The target is a DUF2087 domain-containing protein from cyanobacteria (Cyanophyceae). The site in question is an acidic patch of loops and strands, dotted with hydrophobic side chains and flanked by helices.

Target sequence: MANSKLETWENKVLKSYLDGIKIIRIPASRKKRFVVLRWLVRKFEPDLIYKESQVNEIISVHHSDFATLRRELIGYQLMERENSMYWRLPASLWKSENEIMQHRI

The binder is an antibody Fv, starting from: VH: QVQLVQSGAEVKKPGASVKVSCKASGYTFTKDVMHWVRQAPGQGLEWMGYIIPKYNDAKYHQNFKDRVTMTRDTSISTAYMELSRLRSDDTAVYYCARGNRKSGSHLLLDYWGQGTTVTVSS VL: DIVMSQSPSSLSASVGDRVTITCKSSQSLYISILGKNFLAWYQQKPGKSPKLLIYWASSLQSGVPDRFSGSGSGTDFTLTISSLQPEDFATYYCQQYKSGATFGQGTKLEIK

Folding the sequences together gives this model.
């Protein structure tokens, strides 16, 4: 199957907020932030279990504010935490953009 | 102590389906992952996939995804694997095995059921 | 899938022998941020289910005798039994657990 050559809105967001592997800044818009967070969560292996320090270390490769991004990955339900251990949720469980925007507060 | 107890042997005809159960005890069923692995006579281990009981969400190996369904009933701590459109080369022992999060991956299989022999013959 | 290759396919040995079994993966199983190789070894006796022996390439599972050891990193791994006992005659499987679960084809260890 040939990949689409049309640049998606999400790809435009990533071009605006990434420089190579670095996140230039965390988007203020929830919509754009969710795009960047989905890019970031792909840096985690789907079936592995991480300690918090390991999550911080992975995120810090991409941005220095690992604490904010770690909390955002949980808050956007891209990762889950239990007993100080973290894992990536299956993509089938990730919320849609509309579901994320419904919880503006 | 962790135990995984599987349903009994099955004899099936080609084209039928089989559903194997795996009852877990000795740990919190919804905190870990349940895998299914089969072994044809005289052959090696073949990973089929897993279910995450907490979410009722499954990941299947591509060789099985069109024919396998993994489910669970959390009220009785039981996982199920159903394989449809059986062929003679589905004759195997089918194992459930626990993926324990504490060893850094869902994919490490620390406890195994006793196996369920499924024989597919005309 | 990450392909796992074991060698030898079978071997014969006597009680007391030092035995090595090798396992090679098509991709590195090392994850540097975690500091681990995601490789396991299992023992299976005839008519029985597999038993986990070693995880993270070199860590012994609880209850496994210390004559079993694992070594290696990246793509090349070895299971060693330092002094073979009668109960060690079995088939041994390696498994990668970095991405999906893939088993080697097995190594049958037989009494000489």
């Amino acid at each position: 199957m040939a990949n689409s050559k049309l640049e998606t809105w999400e790809n435009k967001v990533l071009k605006s907020y990434l420089d190579g592997i670095k996140i230039i800044r965390i988007p203020a818009s929830r919509k754009k932030r969710f795009v960047v967070l989905r890019w970031l969560v792909r840096k985690f292996e789907p079936d592995l279990i991480y300690k918090e320090s390991q999550v911080n270390e992975i995120i810090s490769v991409h941005h220095s504010d690992f604490a904010t991004l770690r909390r955002e990955l949980i808050g956007y339900q891209l990762m889950e935490r239990e007993n100080s251990m973290y894992w990536r949720l299956p993509a089938s469980l990730w919320k849609s953009e509309n579901e994320i925007m419904q919880h503006r507060i | 102590q962790v135990q995984l107890v599987q349903s009994g042997a099955e004899v099936k005809k080609p084209g039928a389906s089989v559903k194997v159960s795996c009852k877990a005890s000795g740990y919190t069923f919804t905190k870990d992952v349940m895998h299914w692995v089969r072994q044809a006579p005289g052959q090696g281990l073949e990973w089929m996939g897993y279910i995450i009981p907490k979410y009722n969400d499954a990941k299947y190996h591509q060789n099985f995804k069109d024919r396998v369904t993994m489910t669970r009933d959390t009220s009785i701590s039981t996982a199920y694997m159903e394989l449809s459109r059986l062929r003679s080369d589905d004759t195997a022992v089918y194992y459930c095995a626990r993926g324990n999060r504490k060893s850094g991956s869902h994919l490490l299989l620390d406890y195994w059921g006793q196996g369920t022999t499924v024989t597919v013959s005309s | 899938d990450i392909v796992m290759s074991q060698s030898p396919s079978s071997l014969s040995a006597s009680v007391g022998d030092r035995v090595t079994i090798t396992c090679k993966s098509s991709q590195s199983l090392y994850i540097s941020i975690l500091g681990k190789n995601f490789l396991a070894w299992y023992q299976q006796k005839p008519g029985k289910s597999p038993k986990l022996l070693i995880y993270w390439a070199s860590s012994l599972q609880s209850g496994v005798p210390d004559r079993f050891s694992g070594s290696g990193s990246g793509t090349d791994f070895t299971l060693t039994i330092s002094s073979l006992q009668p109960e060690d005659f079995a088939t041994y499987y390696c498994q990668q657990y970095k991405s999906g679960a893939t088993f080697g084809q097995g190594t049958k260890l037989e009494i000489k």

HC and LC mark the binder's heavy and light chain residues, and unprefixed residues belong to the target. Numbering is sequential along each chain. Every structure and outcome here comes from a model's prediction, and none from an experiment.

## Mutant 1: HC 107

Consider L to D at HC position 107, where leucine rests against the target's D47. Relative to the starting design, predicted affinity is sharply lowered. No reliable bound structure emerges, but repulsion between two neighboring carboxylates is a likely cause.

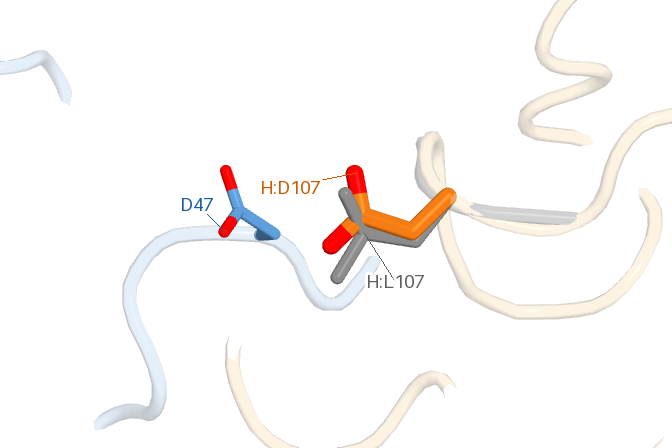
L to D at HC 107, overlaid on the earlier pose beside D47, with the old side chain gray, the new one orange and the target blue. These views use one predicted model apiece and draw its polar contacts as dashes; some don't hold up in repeat predictions, and the text doesn't count them.

## Mutant 2: HC 107

The same leucine beside D47 now changes from L to N. This presumably makes the binder far superior to the starting design, and it becomes the running best.

Asparagine keeps the contact and adds a hydrogen bond to D47. Elsewhere, the LC G100 backbone bonds to D47, and HC Y55 reaches W87 and P90. Asparagine is shaped like aspartate, but its neutral amide can donate a hydrogen bond to a carboxylate, which probably explains the difference.

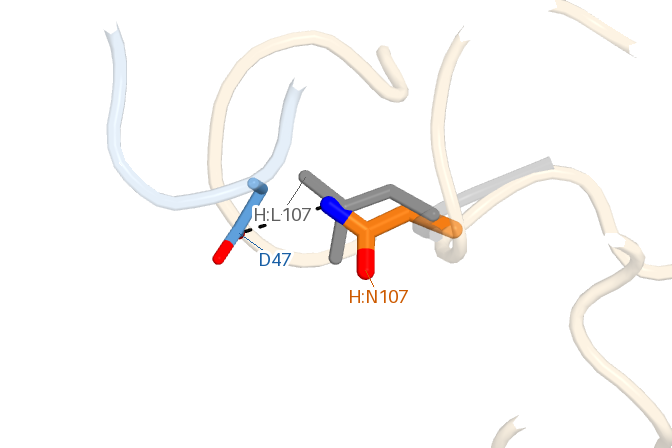
L to N at HC 107, with D47.

## Mutant 3: HC 105 and LC 33

HC S105 only grazes D47, L48 and I49, while LC I33 lies against Q54, E57 and I58. When you put in S to N at HC position 105 and I to N at LC position 33, predicted affinity falls steeply. The model finds no convincing pose, and this pair alone cannot show which mutation is responsible.

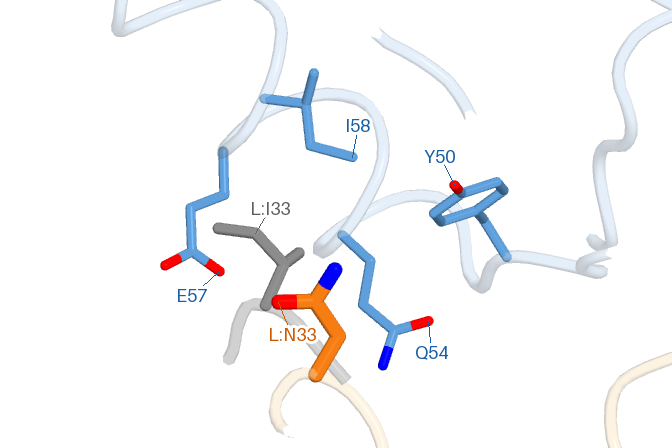
I to N at LC 33, with Y50, Q54, E57 and I58.

## Mutant 4: LC 33

I to A at LC position 33 trims the side chain that meets Q54, E57 and I58. Next to the running best, this variant is expected to bind about equally well, and isoleucine stays. Alanine touches only I58, and LC L34 loses L48, so the missing contacts seem to contribute little.

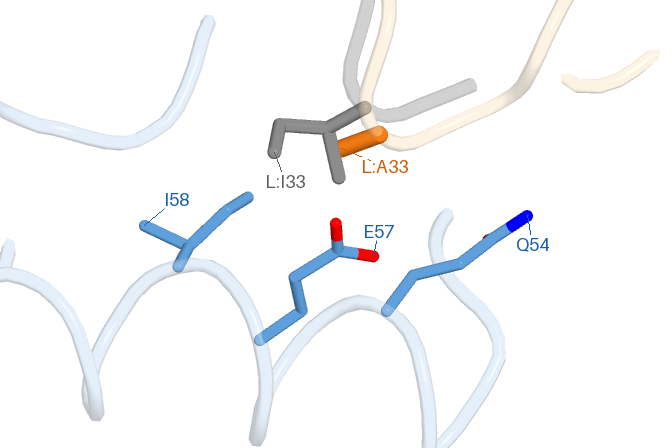
I to A at LC 33, with Q54, E57 and I58.

## Mutant 5: HC 105

S to N at HC position 105 now comes alone, replacing the serine that skims D47 through I49. Predicted affinity goes down a long way.

Asparagine presses against D47 and L48, but HC H106 loses its backbone hydrogen bond to D47, HC N107 fits less closely there, and LC L34 leaves Y50. The larger side chain probably displaces its own loop, which could also account for mutant 3.

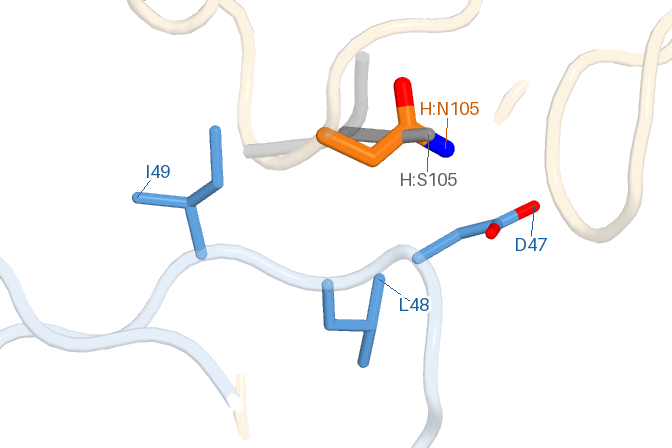
S to N at HC 105, with D47, L48 and I49.

## Mutant 6: HC 107

N to V at HC position 107 replaces the amide bonded to D47. Here the mutation lowers modelled binding. Valine still touches D47 but has no side-chain donor, and a new bond from HC S105 to the D47 backbone apparently cannot compensate.

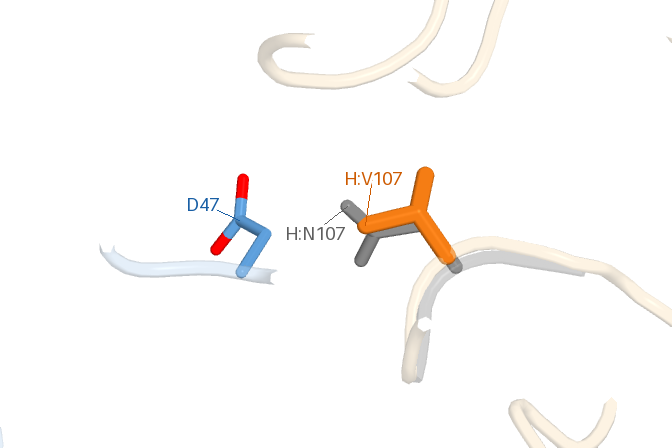
N to V at HC 107, with D47.

## Mutant 7: LC 34

Consider L to F at LC position 34, where leucine meets L48, Y50 and Q54. Relative to the running best, predicted affinity is raised, and the mutation is carried forward.

Phenylalanine keeps those partners and adds I49. The LC I33 backbone gains a hydrogen bond to Q54, although HC R101 loses its salt bridge to E82. The broader ring likely covers this largely hydrophobic patch more fully.

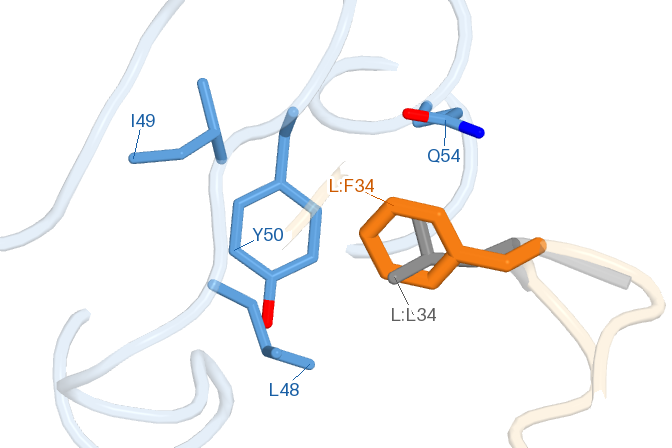
L to F at LC 34, with L48, I49, Y50 and Q54.

## Mutant 8: HC 54

K to R at HC position 54 alters a lysine that forms a salt bridge with E80. This presumably leaves the binder on par with the running best, which keeps lysine. Arginine pairs with both E80 and E82, but water may compete well enough to cancel the benefit.

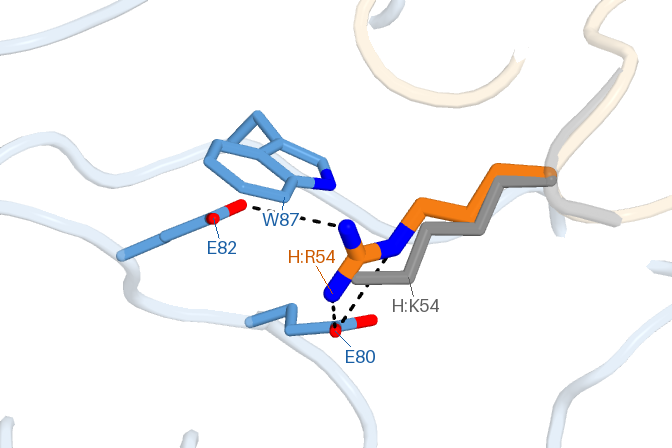
K to R at HC 54, with E80, E82 and W87.

## Mutant 9: HC 107 and LC 33

HC N107 bonds to D47, and LC I33 now contacts Y50, Q54, E57 and I58. When you put in N to L at HC position 107 and I to A at LC position 33, computed affinity falls.

Leucine touches D47 without bonding, LC G100 loses its bond to D47, and alanine reaches only I58. Since that alanine is tolerated in mutant 4, losing the asparagine is the likelier cause.

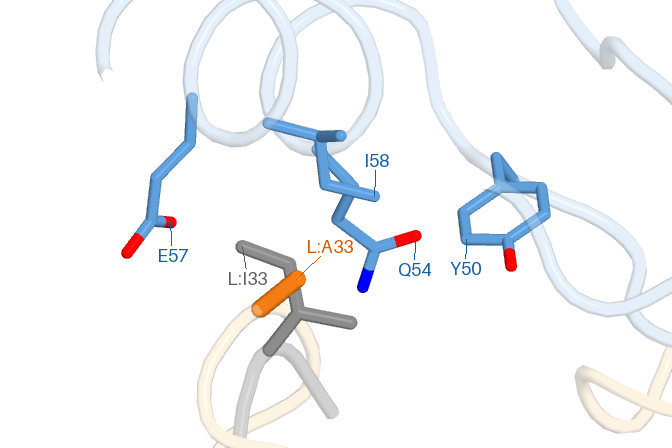
I to A at LC 33, with Y50, Q54, E57 and I58.

## Mutant 10: HC 106 and LC 98

This mutant combines H to W at HC position 106 with K to R at LC position 98. The histidine hydrogen bonds to D47, including backbone to backbone, while the lysine merely brushes D47 and L48. Next to the running best, the variant is predicted to bind better, and both mutations are kept.

Tryptophan preserves the D47 bonds and spreads onto I49 and W87. Arginine forms a salt bridge with E45, and HC R101 regains E82. Both hydrophobic burial and charge pairing may help, but neither mutation is tested alone.

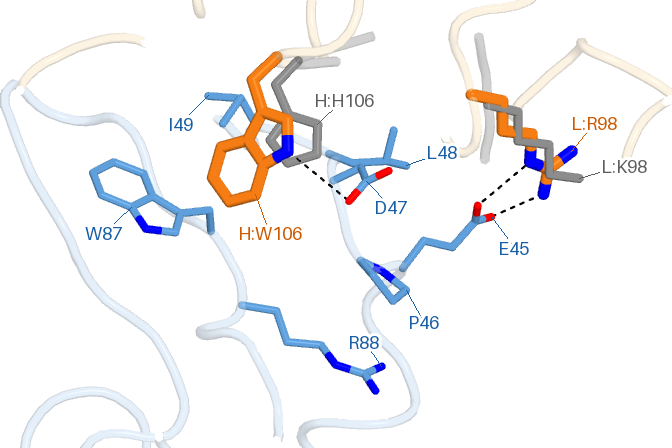
H to W at HC 106 and K to R at LC 98, with E45 through I49, W87 and R88.

## Mutant 11: LC 98

R to Y at LC position 98 removes the charge paired with E45. Predicted affinity stays about the same, and arginine remains. Tyrosine hydrogen bonds to E45 and leans on E45 and L48, suggesting that a positive charge is optional here.

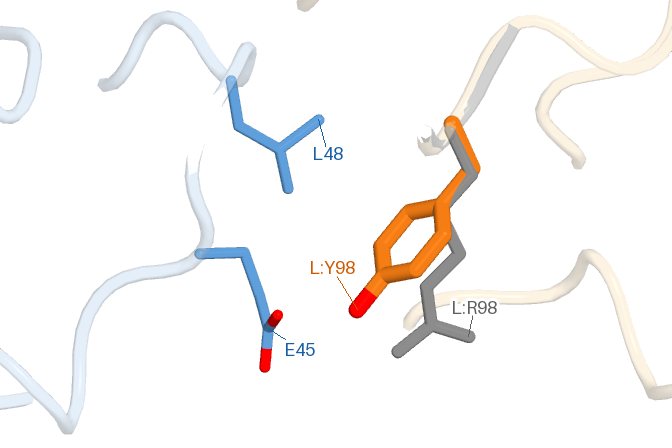
R to Y at LC 98, with E45 and L48.

## Mutant 12: HC 105 and LC 98

S to H at HC position 105, alongside D47 through I49, joins R to Y at LC position 98, the partner of E45. Here the pair greatly lowers modelled binding.

Histidine finds no stable contact, and HC W106 loses a hydrogen bond to D47. Tyrosine touches E45 and L48 without bonding. Because tyrosine alone makes little difference, the histidine is probably responsible.

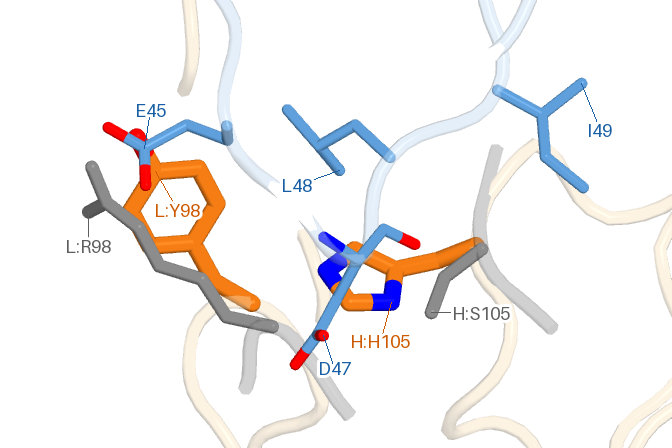
S to H at HC 105 and R to Y at LC 98, with E45, D47, L48 and I49.

## Mutant 13: HC 55 and HC 106

Consider Y to M at HC position 55 with W to K at HC position 106. The tyrosine bonds to E80 and W87 and lies against L89, P90 and L93, while the tryptophan covers D47, I49 and W87. Relative to the running best, expected affinity is lowered.

Methionine retains only L89 and L93. Lysine holds D47 and bonds to the P46 backbone, but gives up I49 and W87. Losing either aromatic ring could explain the drop.

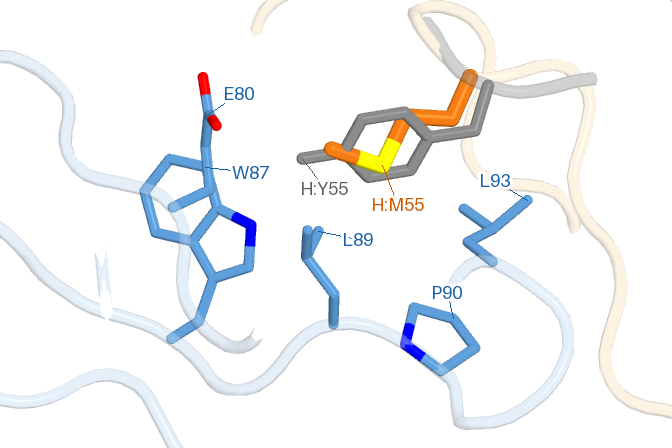
Y to M at HC 55, with E80, W87, L89, P90 and L93.

## Mutant 14: HC 57

D to N at HC position 57 neutralizes a residue that touches P90 and hydrogen bonds to S92. The binder is presumably on par with the running best, so aspartate stays. Asparagine makes the same contacts, which apparently need no charge.

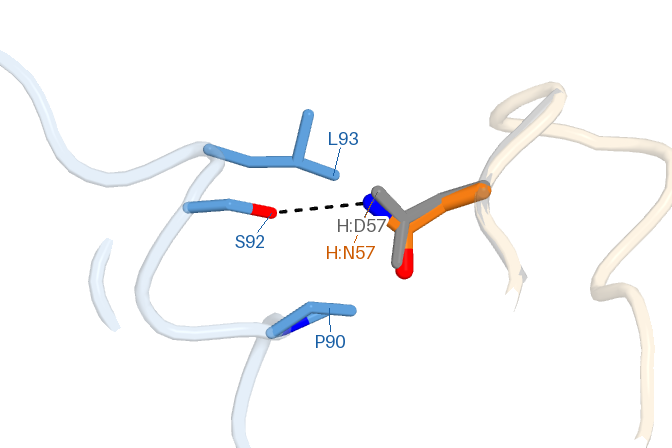
D to N at HC 57, with P90, S92 and L93.

## Mutant 15: HC 55

HC Y55 spans E80, W87, L89, P90 and L93. When you put in Y to N at this position, predicted affinity falls. Asparagine scarcely reaches L89 and L93 and makes neither of tyrosine's hydrogen bonds. Together with mutant 13, this suggests that the position needs both reach and a polar tip.

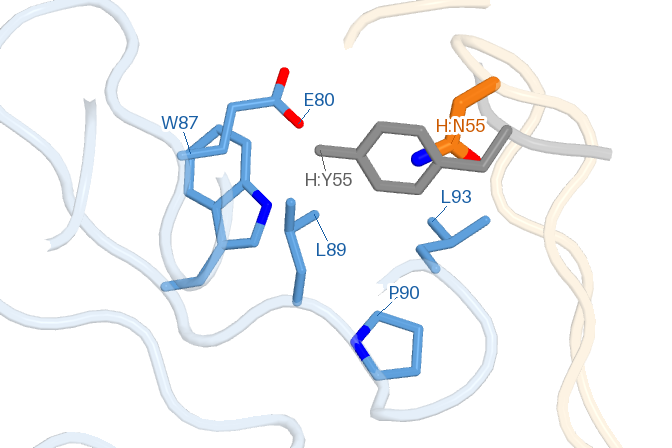
Y to N at HC 55, with E80, W87, L89, P90 and L93.

## Mutant 16: HC 52 and HC 105

I to W at HC position 52 accompanies S to N at HC position 105. The old residues make only glancing contact, isoleucine with P90 and serine with D47 through I49. Next to the running best, this variant is expected to bind worse.

Tryptophan settles against W87 and P90, and asparagine against L48, but HC W106 loses its hydrogen bonds to D47. That resembles mutant 5, while the new tryptophan's own effect remains unknown.

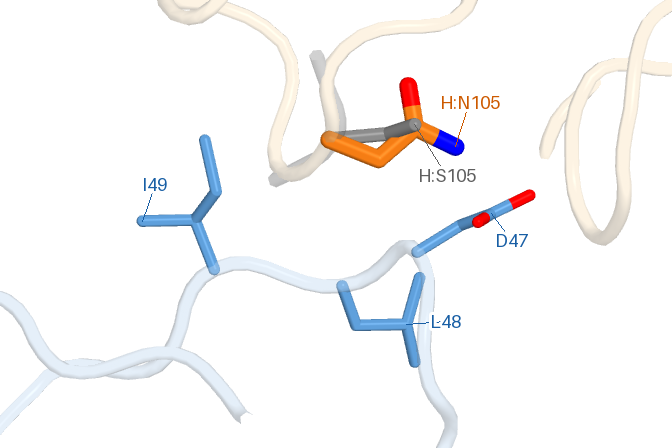
S to N at HC 105, with D47, L48 and I49.

## Mutant 17: HC 104

G to A at HC position 104 adds a methyl group where the binder's backbone bonds to that of I49. Predicted affinity stays roughly level, and glycine is retained. The bond survives, so there seems to be room for a small side chain.

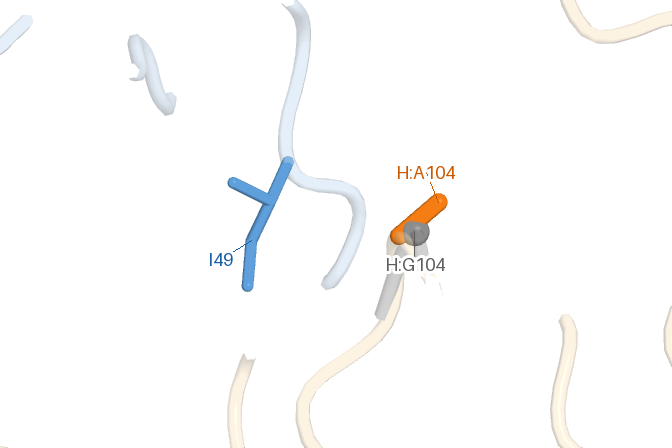
G to A at HC 104, with I49.

## Mutant 18: HC 105

S to K at HC position 105 puts a positive charge where serine lightly meets D47, L48 and I49. Here the mutation lowers computed binding dramatically.

Despite the acid nearby, lysine makes no lasting target contact, and both HC W106 and HC N107 lose their hydrogen bonds to D47. As with asparagine and histidine, extra bulk probably distorts the loop.

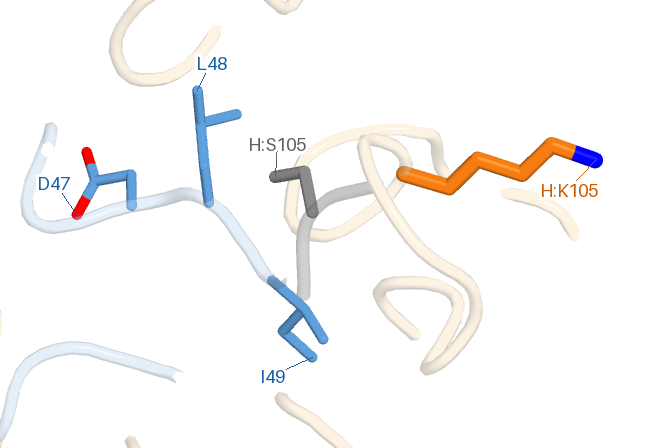
S to K at HC 105, with D47, L48 and I49.

## What the predictions favor

The best design overall is mutant 10, predicted to bind far better than the start. It carries L to N at HC 107, H to W at HC 106, L to F at LC 34 and K to R at LC 98.

Final sequence: VH: QVQLVQSGAEVKKPGASVKVSCKASGYTFTKDVMHWVRQAPGQGLEWMGYIIPKYNDAKYHQNFKDRVTMTRDTSISTAYMELSRLRSDDTAVYYCARGNRKSGSWNLLDYWGQGTTVTVSS VL: DIVMSQSPSSLSASVGDRVTITCKSSQSLYISIFGKNFLAWYQQKPGKSPKLLIYWASSLQSGVPDRFSGSGSGTDFTLTISSLQPEDFATYYCQQYRSGATFGQGTKLEIK

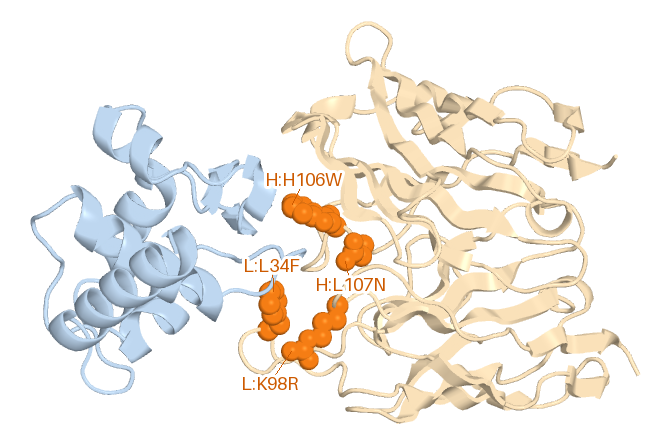
The final complex, with the target pale blue, the binder pale orange and side chains that differ from the start as orange spheres.

Above all, the predictions favor a binder that surrounds D47 with hydrogen bonds. HC Y50, HC W106, HC N107 and the LC G100 backbone supply them, and HC K59 adds a salt bridge. At HC 107, a neutral amide is preferred to a hydrophobic side chain, and an acid is the poorest option tried. HC 105 does best as a small serine, since every mutant with something larger there loses predicted affinity.

Around that center, the predictions favor aromatic rings: phenylalanine at LC 34 over L48 through Y50, and tyrosine at HC 55 between E80 and L93. Tryptophan at HC 106 may belong with them, though its evidence comes only from paired mutations. Basic residues face E45, E80 and E82, but an extra salt bridge from HC 54 brings no clear gain.

HC 54, HC 57, HC 104, LC 33 and LC 98 each tolerate the single mutation tried. The changes to avoid are negative charge at HC 107, bulk at HC 105 and loss of the tyrosine at HC 55.